# Substitutions in a nanobody against a Pseudomonas DUF465 protein

The target is a DUF465 domain-containing protein from Pseudomonas, possibly a single domain of it. The site is mostly helical, with hydrophobic side chains bordered by charged ones.

Target sequence: MHIEYYSQPSEFDRQRSDSLKLRKANPRFARLADQFDDVDKRILRVESGVEKLDDTQLSALKMQRVGLQKDLSSQLRKAAGECCNCGKACSA

Starting nanobody (VHH): QVQLVESGGGSVQAGGSLRLSCAASGKISSIRTMGWFRQAPGKEREGVAALTTKLGILYYADSVKGRFTVSLDNAKNTVYLQMNSLKPEDTALYYCAARLDYSPLPLSVGTYNYWGQGTQVTVSA

Modelled complex:
Amino acid sequence: MHIEYYSQPSEFDRQRSDSLKLRKANPRFARLADQFDDVDKRILRVESGVEKLDDTQLSALKMQRVGLQKDLSSQLRKAAGECCNCGKACSA
Amino acid sequence: QVQLVESGGGSVQAGGSLRLSCAASGKISSIRTMGWFRQAPGKEREGVAALTTKLGILYYADSVKGRFTVSLDNAKNTVYLQMNSLKPEDTALYYCAARLDYSPLPLSVGTYNYWGQGTQVTVSA
């Protein structure tokens, strides 16, 4: 039996205001980030032995994660591009 | 919570290389972005390189592109900064930092929740 840490919101409450701005301004990003986290956590459970899937099922999950990674990366770049118009997002 | 411990700093001549390590412990599964920052004497802390732990996106300051490489070892929960072709201008206290969410500005100092104590890098001419 494994205990998941997904229900520990106290760490999330300490996040900076720009995390809230990103998610509020980008509802699609917020949904994709949640979906990605769900799939990634399931892959981790399978790879650590907590959950059992055959090779084909695991490969399908990994392909789903790749698709979510691409979508999520695209949304993150879009958010960075909006900041680039102000001159700060494209440099450290 | 999350604890970060840097190591690998030291002294090197210009043109040399160093590899910094940042070992993370605690609730590391919640980390979404890790970054390397540096502060030279008399200057403000600045972003050097960053990595999204789950997406594999890499970010570099213009001043280090082509010379520095950030990478992650998931098995050891350790982020590395490989620094090649070091210059005296790279002399600074280097910090590892982590945050629990994504950022459109991952090289910005003010957005990180967790910080290490730093490791000194000194590059002599």

Numbering is sequential along each chain and follows no antibody scheme. All structures and binding changes here are computed predictions, and none has been checked by measurement.

In the starting CDR1, binder Arg32 forms a salt bridge with target Asp37. In CDR2, Lys54 pairs with target Asp40, Leu55 rests against target Phe36, Gln69 and Leu72, and Ile57 meets target Ser73. In CDR3, Arg99 hydrogen-bonds to target Ser19, Asp101 pairs with target Arg23, and Tyr102 lies against target Phe29, Leu72 and Leu76. This design is the first running best.

## Round 1: S103I and N113Y

When S103I and N113Y are introduced into the running best, predicted binding declines. Both CDR3 residues start out peripheral, Ser103 grazing target Leu76 and Asn113 grazing target Gln15 and Arg16. The variant has no reliable pose. Added bulk may be the trouble, but neither substitution can be singled out, and both are dropped.

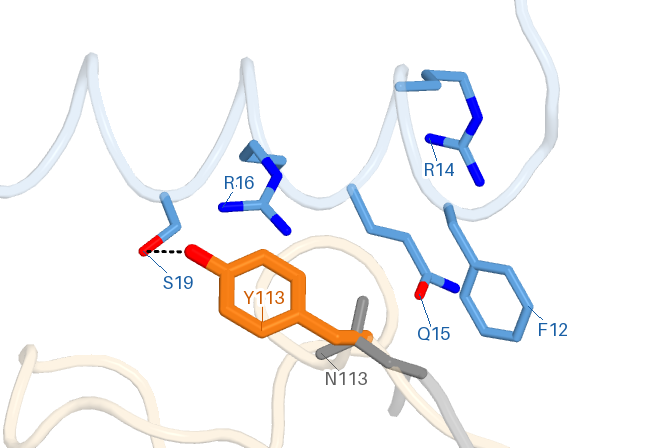
N113Y near target Gln15 and Arg16, with the old side chain in gray, the new one in orange and target residues in blue. Here and below, any dashes link polar atoms that lie close in one sampled model; the text goes by what most predictions agree on, which may be fewer bonds.

## Round 2: R32K

R32K vs. the running best: equivalent in predicted binding. Arg32 in CDR1 forms a salt bridge with target Asp37, which the shorter lysine hardly reaches, and binder Pro104 also loses target Ala80. That suggests this salt bridge contributes little. Arg32 stays.

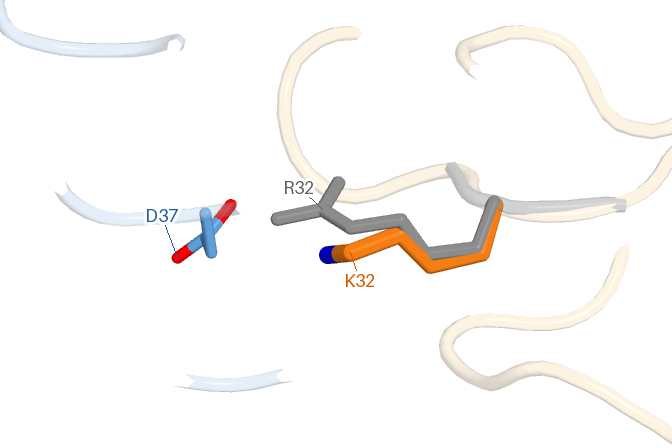
R32K beside target Asp37, with the old binder laid onto the new pose.

## Round 3: N113D

The binder is changed by N113D, and what follows is a predicted enhancement of binding. Asn113 skims target Gln15 and Arg16, while Asp113 has no lasting contact. The pose shifts, however: binder Arg99 hydrogen-bonds to the backbone of target Leu20, and binder Pro104 and Leu105 settle against that leucine. The benefit may therefore be indirect, through the placement of CDR3. N113D is carried forward.

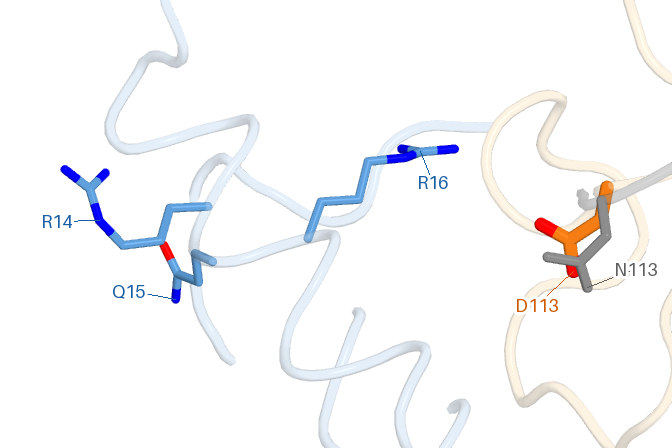
N113D with target Arg14, Gln15 and Arg16.

## Round 4: I57V and L105R

In comparison to the running best, the binder carrying I57V and L105R shows a gain in predicted affinity. Ile57 in CDR2 touches only target Ser73, whereas in the shifted pose the smaller valine also reaches target Leu76 and Arg77. In CDR3, Leu105 lies against target Leu20 and Cys83, but Arg105 finds no stable partner, and binder Arg99 loses its bond to target Leu20.

A closer CDR2 fit may outweigh those losses, though the two substitutions cannot be separated. Both are carried forward.

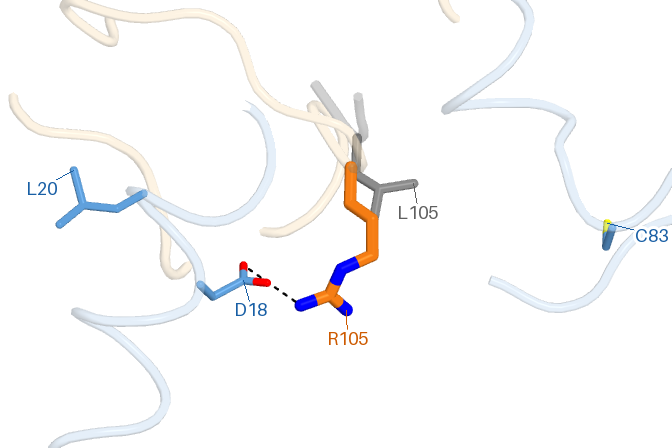
L105R with target Asp18, Leu20 and Cys83.

## Round 5: T52M and Y59F

The T52M and Y59F variant is predicted to bind the target worse. In CDR2, Met52 leans on target Leu76, which threonine only brushes, and Phe59 adds target Arg77 and Glu82 to the tyrosine's contact with Ala80. The pose shifts, bringing binder Pro106 onto target Ala80 too.

These added contacts do not explain the decline. Each substitution removes a hydroxyl, which might matter for loop shape or solvation. Neither is kept.

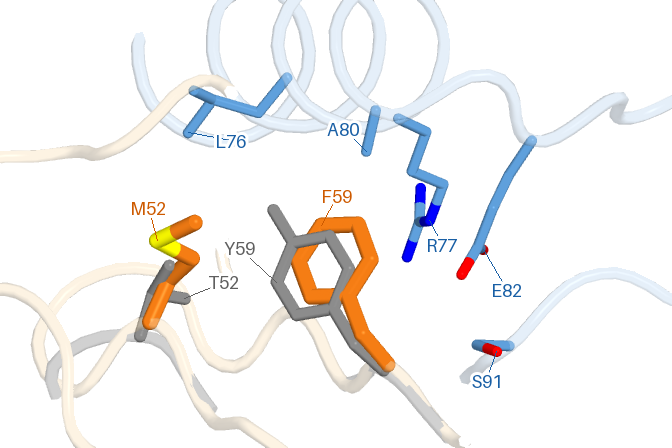
T52M and Y59F with target Leu76, Arg77, Ala80 and Glu82, with the old binder laid onto the new pose.

## Round 6: K54Y and Y59D

When K54Y and Y59D are introduced into the running best, predicted binding declines sharply. Beforehand, Lys54 lies along target Phe36 and pairs with Asp40, while binder Tyr59 covers target Ala80. The variant cannot be placed with confidence. Tyrosine cannot replace a salt bridge, and aspartate offers little nonpolar surface, so either CDR2 change could be responsible. Both are discarded.

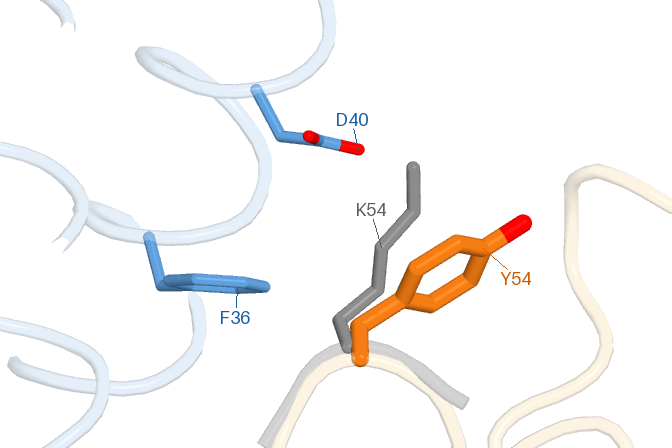
K54Y with target Phe36 and Asp40.

## Round 7: R105K and T111H

R105K with T111H vs. the running best: computed to be equivalent. CDR3 position 105 stays disengaged with either basic residue. His111 reaches target Ser19, where Thr111 has no regular partner. As the pose shifts, binder Arg99 bonds to target Ser19 and binder Tyr102 meets target Ala33. These additions bring no evident benefit, and the running best is unchanged.

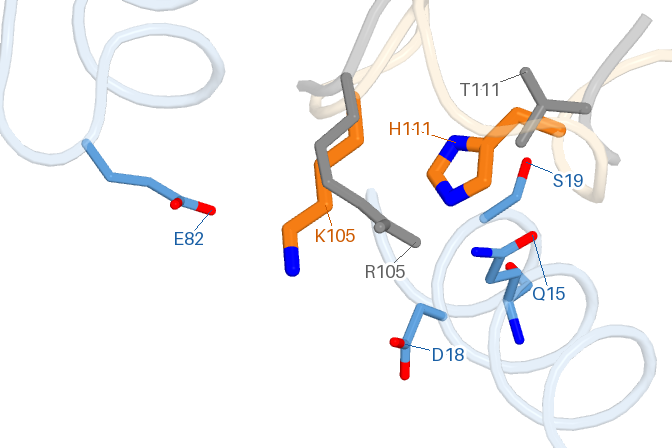
R105K and T111H with target Gln15, Asp18, Ser19 and Glu82.

## Round 8: L55Q and Y102W

The binder is changed by L55Q and Y102W, and the predicted result is a severe impairment of binding. Leu55 in CDR2 nestles among target Phe36, Gln69 and Leu72, with backbone hydrogen bonds to Gln69 and Ser73. Tyr102 in CDR3 sits against target Phe29 and Leu76.

No dependable pose emerges for the variant. A polar amide in a greasy spot and a larger ring could each disrupt the fit. Neither is kept.

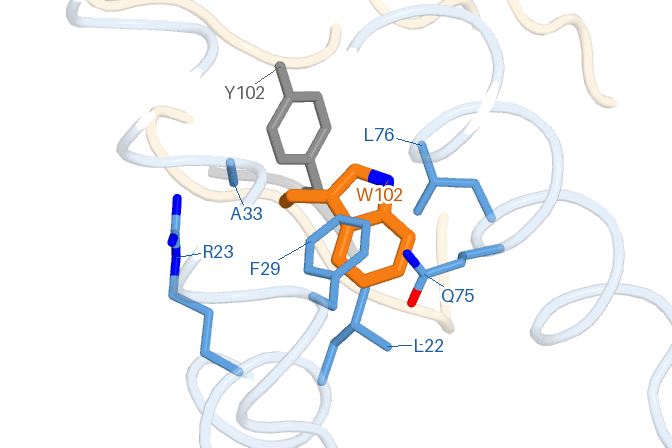
Y102W among target Leu22, Phe29, Ala33 and Leu76, with the variant laid onto the earlier design's pose.

## Round 9: R99D

In comparison to the running best, the binder carrying R99D shows a large gain in predicted affinity. Arg99 by now only grazes target Leu20, whereas Asp99 forms a salt bridge with target Lys21. The pose shifts and neighboring CDR3 residues engage: Asp101 rests against target Lys21, and Tyr102 gains both packing and a backbone-to-backbone hydrogen bond with target Leu22.

The likely reason is that reversing the charge turns a nearby lysine into a partner, letting the loop lie closer. R99D is carried forward.

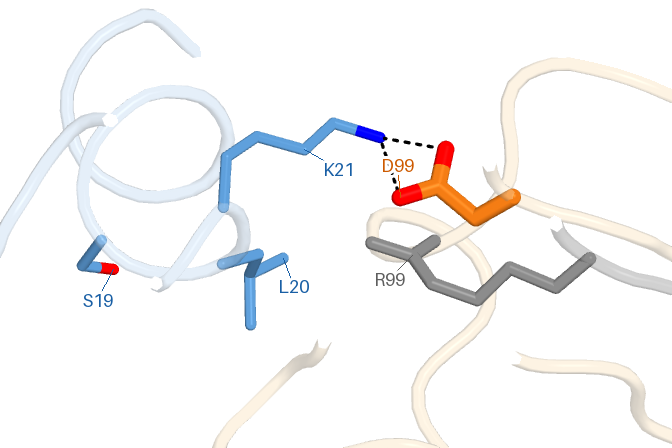
R99D with target Ser19, Leu20 and Lys21.

## Round 10: Y102F

The Y102F variant is predicted to bind the target far worse. Phe102 keeps the backbone bond to target Leu22 and the packing against Leu22, Phe29 and Leu76, so the contacts do not account for the drop. Only the hydroxyl is missing, which suggests it matters even without an identified partner. Tyr102 stays.

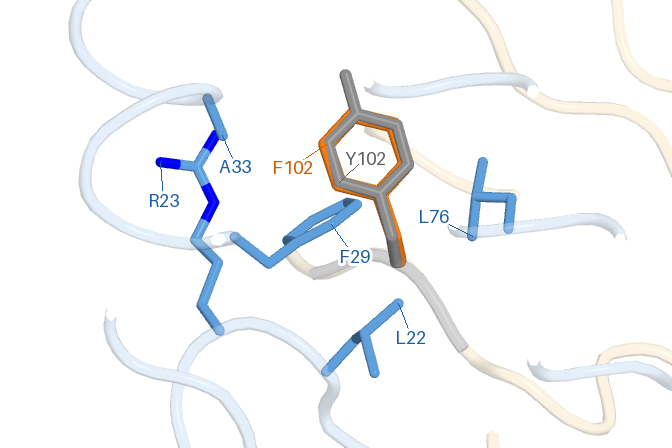
Y102F with target Leu22, Phe29 and Leu76.

## Round 11: D101S

When D101S is introduced into the running best, modelled binding declines steeply. Asp101 in CDR3 lies against target Lys21 and Arg23, and serine holds on to neither. The pose shifts, with binder Tyr102 losing its packing against target Leu22 and binder Tyr59 picking up target Ala80. A carboxylate beside two basic residues probably helps seat the loop, even without a formal salt bridge. Asp101 is retained.

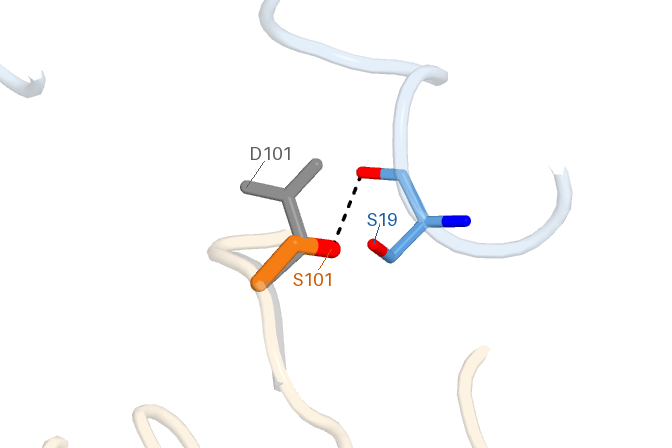
D101S near target Ser19, with the old binder laid onto the new pose.

## Round 12: Y102W

Y102W vs. the running best: much weaker predicted binding. Trp102 keeps the backbone bond to target Leu22 and the contacts with Phe29 and Leu76, but trades packing against Leu22 for Ala33 and Phe36. The pose shifts, and the backbone bond to target Gln69 passes from binder Leu55 to Lys54.

The indole seems to displace the binder as it makes room for itself. It is harmful here without L55Q, although the background differs from round 8. It is not kept.

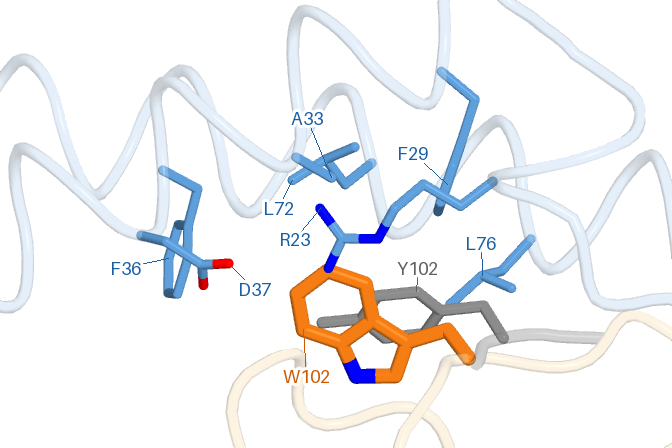
Y102W with target Phe29, Ala33, Phe36 and Leu76.

## Round 13: Y102L

The binder is changed by Y102L, and a large impairment of binding is expected. Leu102 retains the backbone bond to target Leu22 and still touches Phe29 and Leu76, but the pose shifts and the packing against Leu22 goes. With phenylalanine and tryptophan also faring badly, hydrophobicity alone looks insufficient, and tyrosine's shape and polar tip may both be needed. Tyr102 remains.

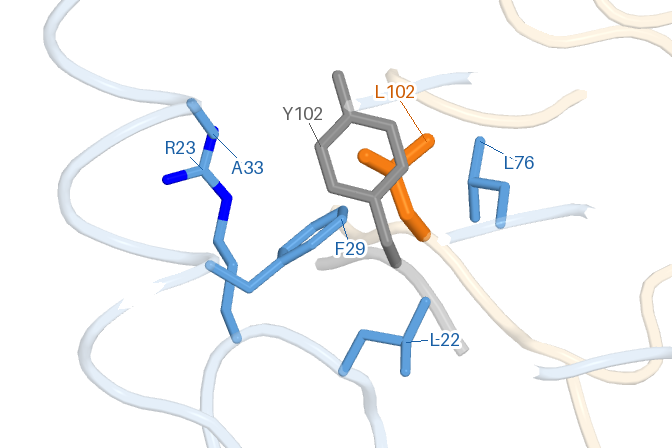
Y102L with target Leu22, Phe29 and Leu76.

## Round 14: K54V and L55W

In comparison to the running best, the binder carrying K54V and L55W shows a large loss of predicted affinity. The original CDR2 pair covers target Phe36, with the lysine bridging to target Asp40 and the leucine fitting against Gln69 and Leu72. The variant yields no trustworthy pose. Valine removes the charge and tryptophan may be too big, but their shares are unknown. Both are dropped.

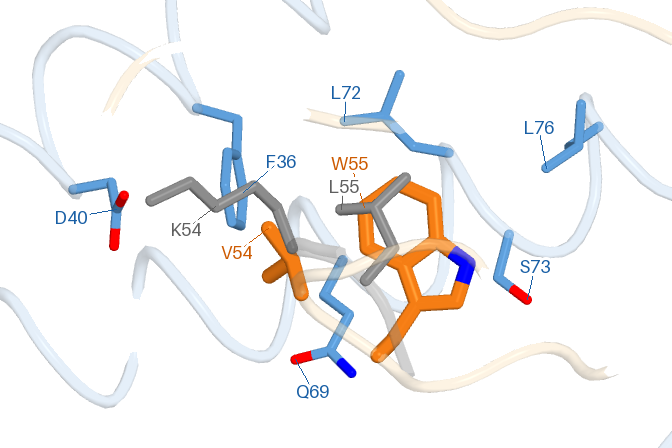
K54V and L55W with target Phe36, Asp40, Gln69 and Leu72.

## Round 15: L100N and P104K

The L100N and P104K variant is predicted to bind the target about as well. CDR3 position 100 only skims target Arg23 with either side chain. Lys104 keeps proline's contact with target Ala79, adds Leu22 and makes a backbone-to-backbone hydrogen bond with Leu20. Binder Val57 also gains target Leu76. Losing proline's rigidity may offset these additions. Neither substitution is adopted.

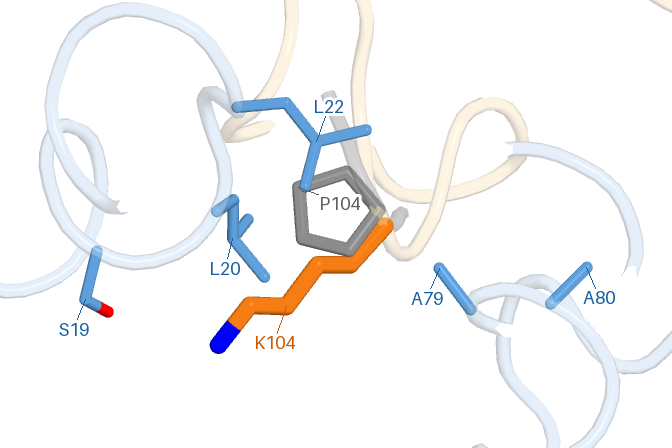
P104K with target Leu20, Leu22 and Ala79.

## Round 16: K54W

When K54W is introduced into the running best, predicted binding falls greatly. Trp54 touches both target Phe36 and Asp40 but cannot form lysine's salt bridge. The pose shifts, costing binder Leu55 its backbone bond to target Ser73 and binder Val57 its contact with target Arg77.

This round isolates position 54. Lost charge is an explanation that also fits the tyrosine and valine variants, though bulk may contribute. Lys54 stays.

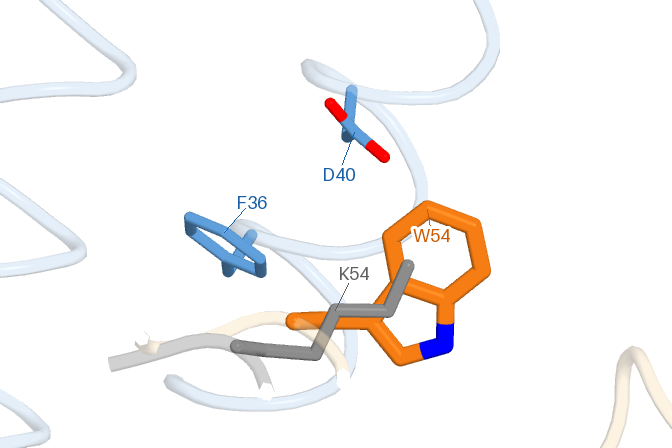
K54W with target Phe36 and Asp40.

## Round 17: Y112H

Y112H vs. the running best: equivalent in modelled binding. Tyr112 in CDR3 just brushes target Lys21, and histidine makes no persistent contact. Elsewhere, binder Val57 gains target Leu76 while binder Tyr102 loses its packing against target Leu22. Position 112 appears peripheral, and the substitution is not carried forward.

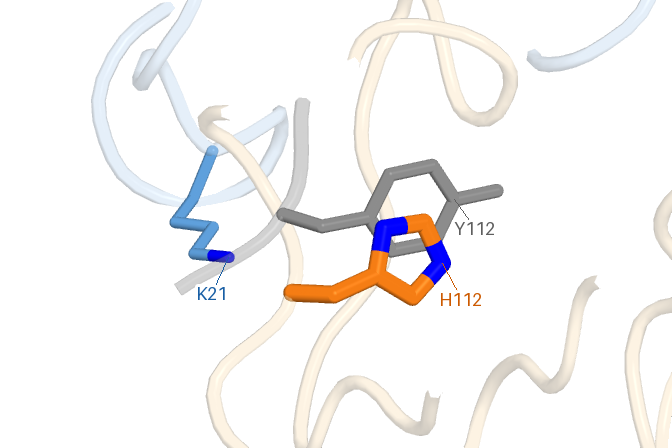
Y112H near target Lys21.

## Round 18: T111D

The binder is changed by T111D, and what follows is a predicted impairment of binding. Thr111 in CDR3 has a backbone hydrogen bond to target Lys21, whereas Asp111 only grazes Ser19 and Lys21. The pose shifts, with binder Pro104 leaving target Ala79 and binder Tyr59 meeting target Ala80. Binder Asp99 and Asp101 already attend that lysine, so another acid may just unsettle the loop. Thr111 stays.

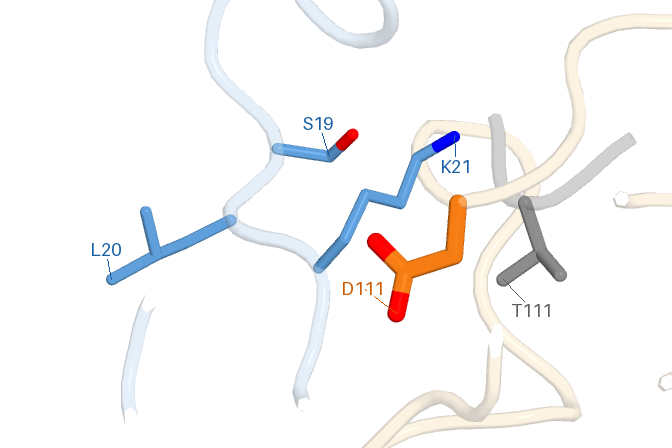
T111D with target Ser19, Leu20 and Lys21.

## The design with I57V, R99D, L105R and N113D

The overall best is the design from round 9. It is predicted to bind far better than the starting nanobody, and its interface is modelled with confidence.

Final sequence: QVQLVESGGGSVQAGGSLRLSCAASGKISSIRTMGWFRQAPGKEREGVAALTTKLGVLYYADSVKGRFTVSLDNAKNTVYLQMNSLKPEDTALYYCAADLDYSPRPLSVGTYDYWGQGTQVTVSA

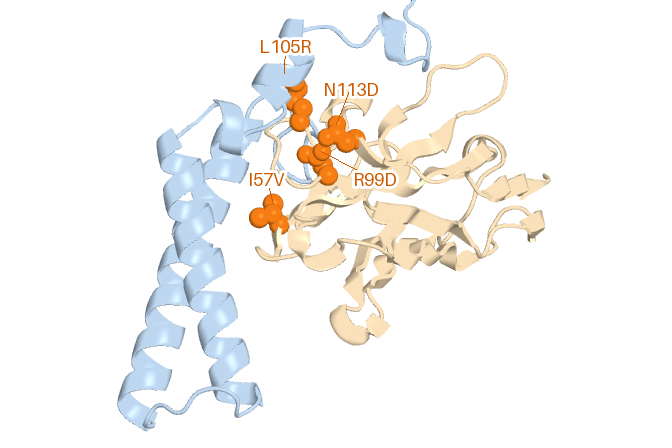
The whole final complex, with the target in pale blue, the binder in pale orange and the side chains changed by I57V, R99D, L105R and N113D as orange spheres.

## What this target wants from a binder

In CDR3, the predictions favor acidic side chains at binder positions 99 and 101, facing target Lys21 and Arg23. Beside them they favor tyrosine at 102, lying against target Leu22, Phe29 and Leu76. Binder Thr111 adds a backbone bond to target Lys21, and binder Asp113 seems to help indirectly.

In CDR2, they favor lysine at 54, which both covers target Phe36 and pairs with Asp40. Binder Leu55 suits the neighboring hydrophobic surface, although it is never varied alone. Likewise, binder Val57 and Arg105 are supported only as a pair. Binder positions 32, 100, 104 and 112 tolerate the replacements tried.

The predictions argue against arginine at binder position 99, removing the charge at 54 or 101, adding an acid at 111, and exchanging Tyr102 for phenylalanine, tryptophan or leucine. Extra contacts alone are a poor guide here, and matched charges with well-fitted side chains appear to count for more.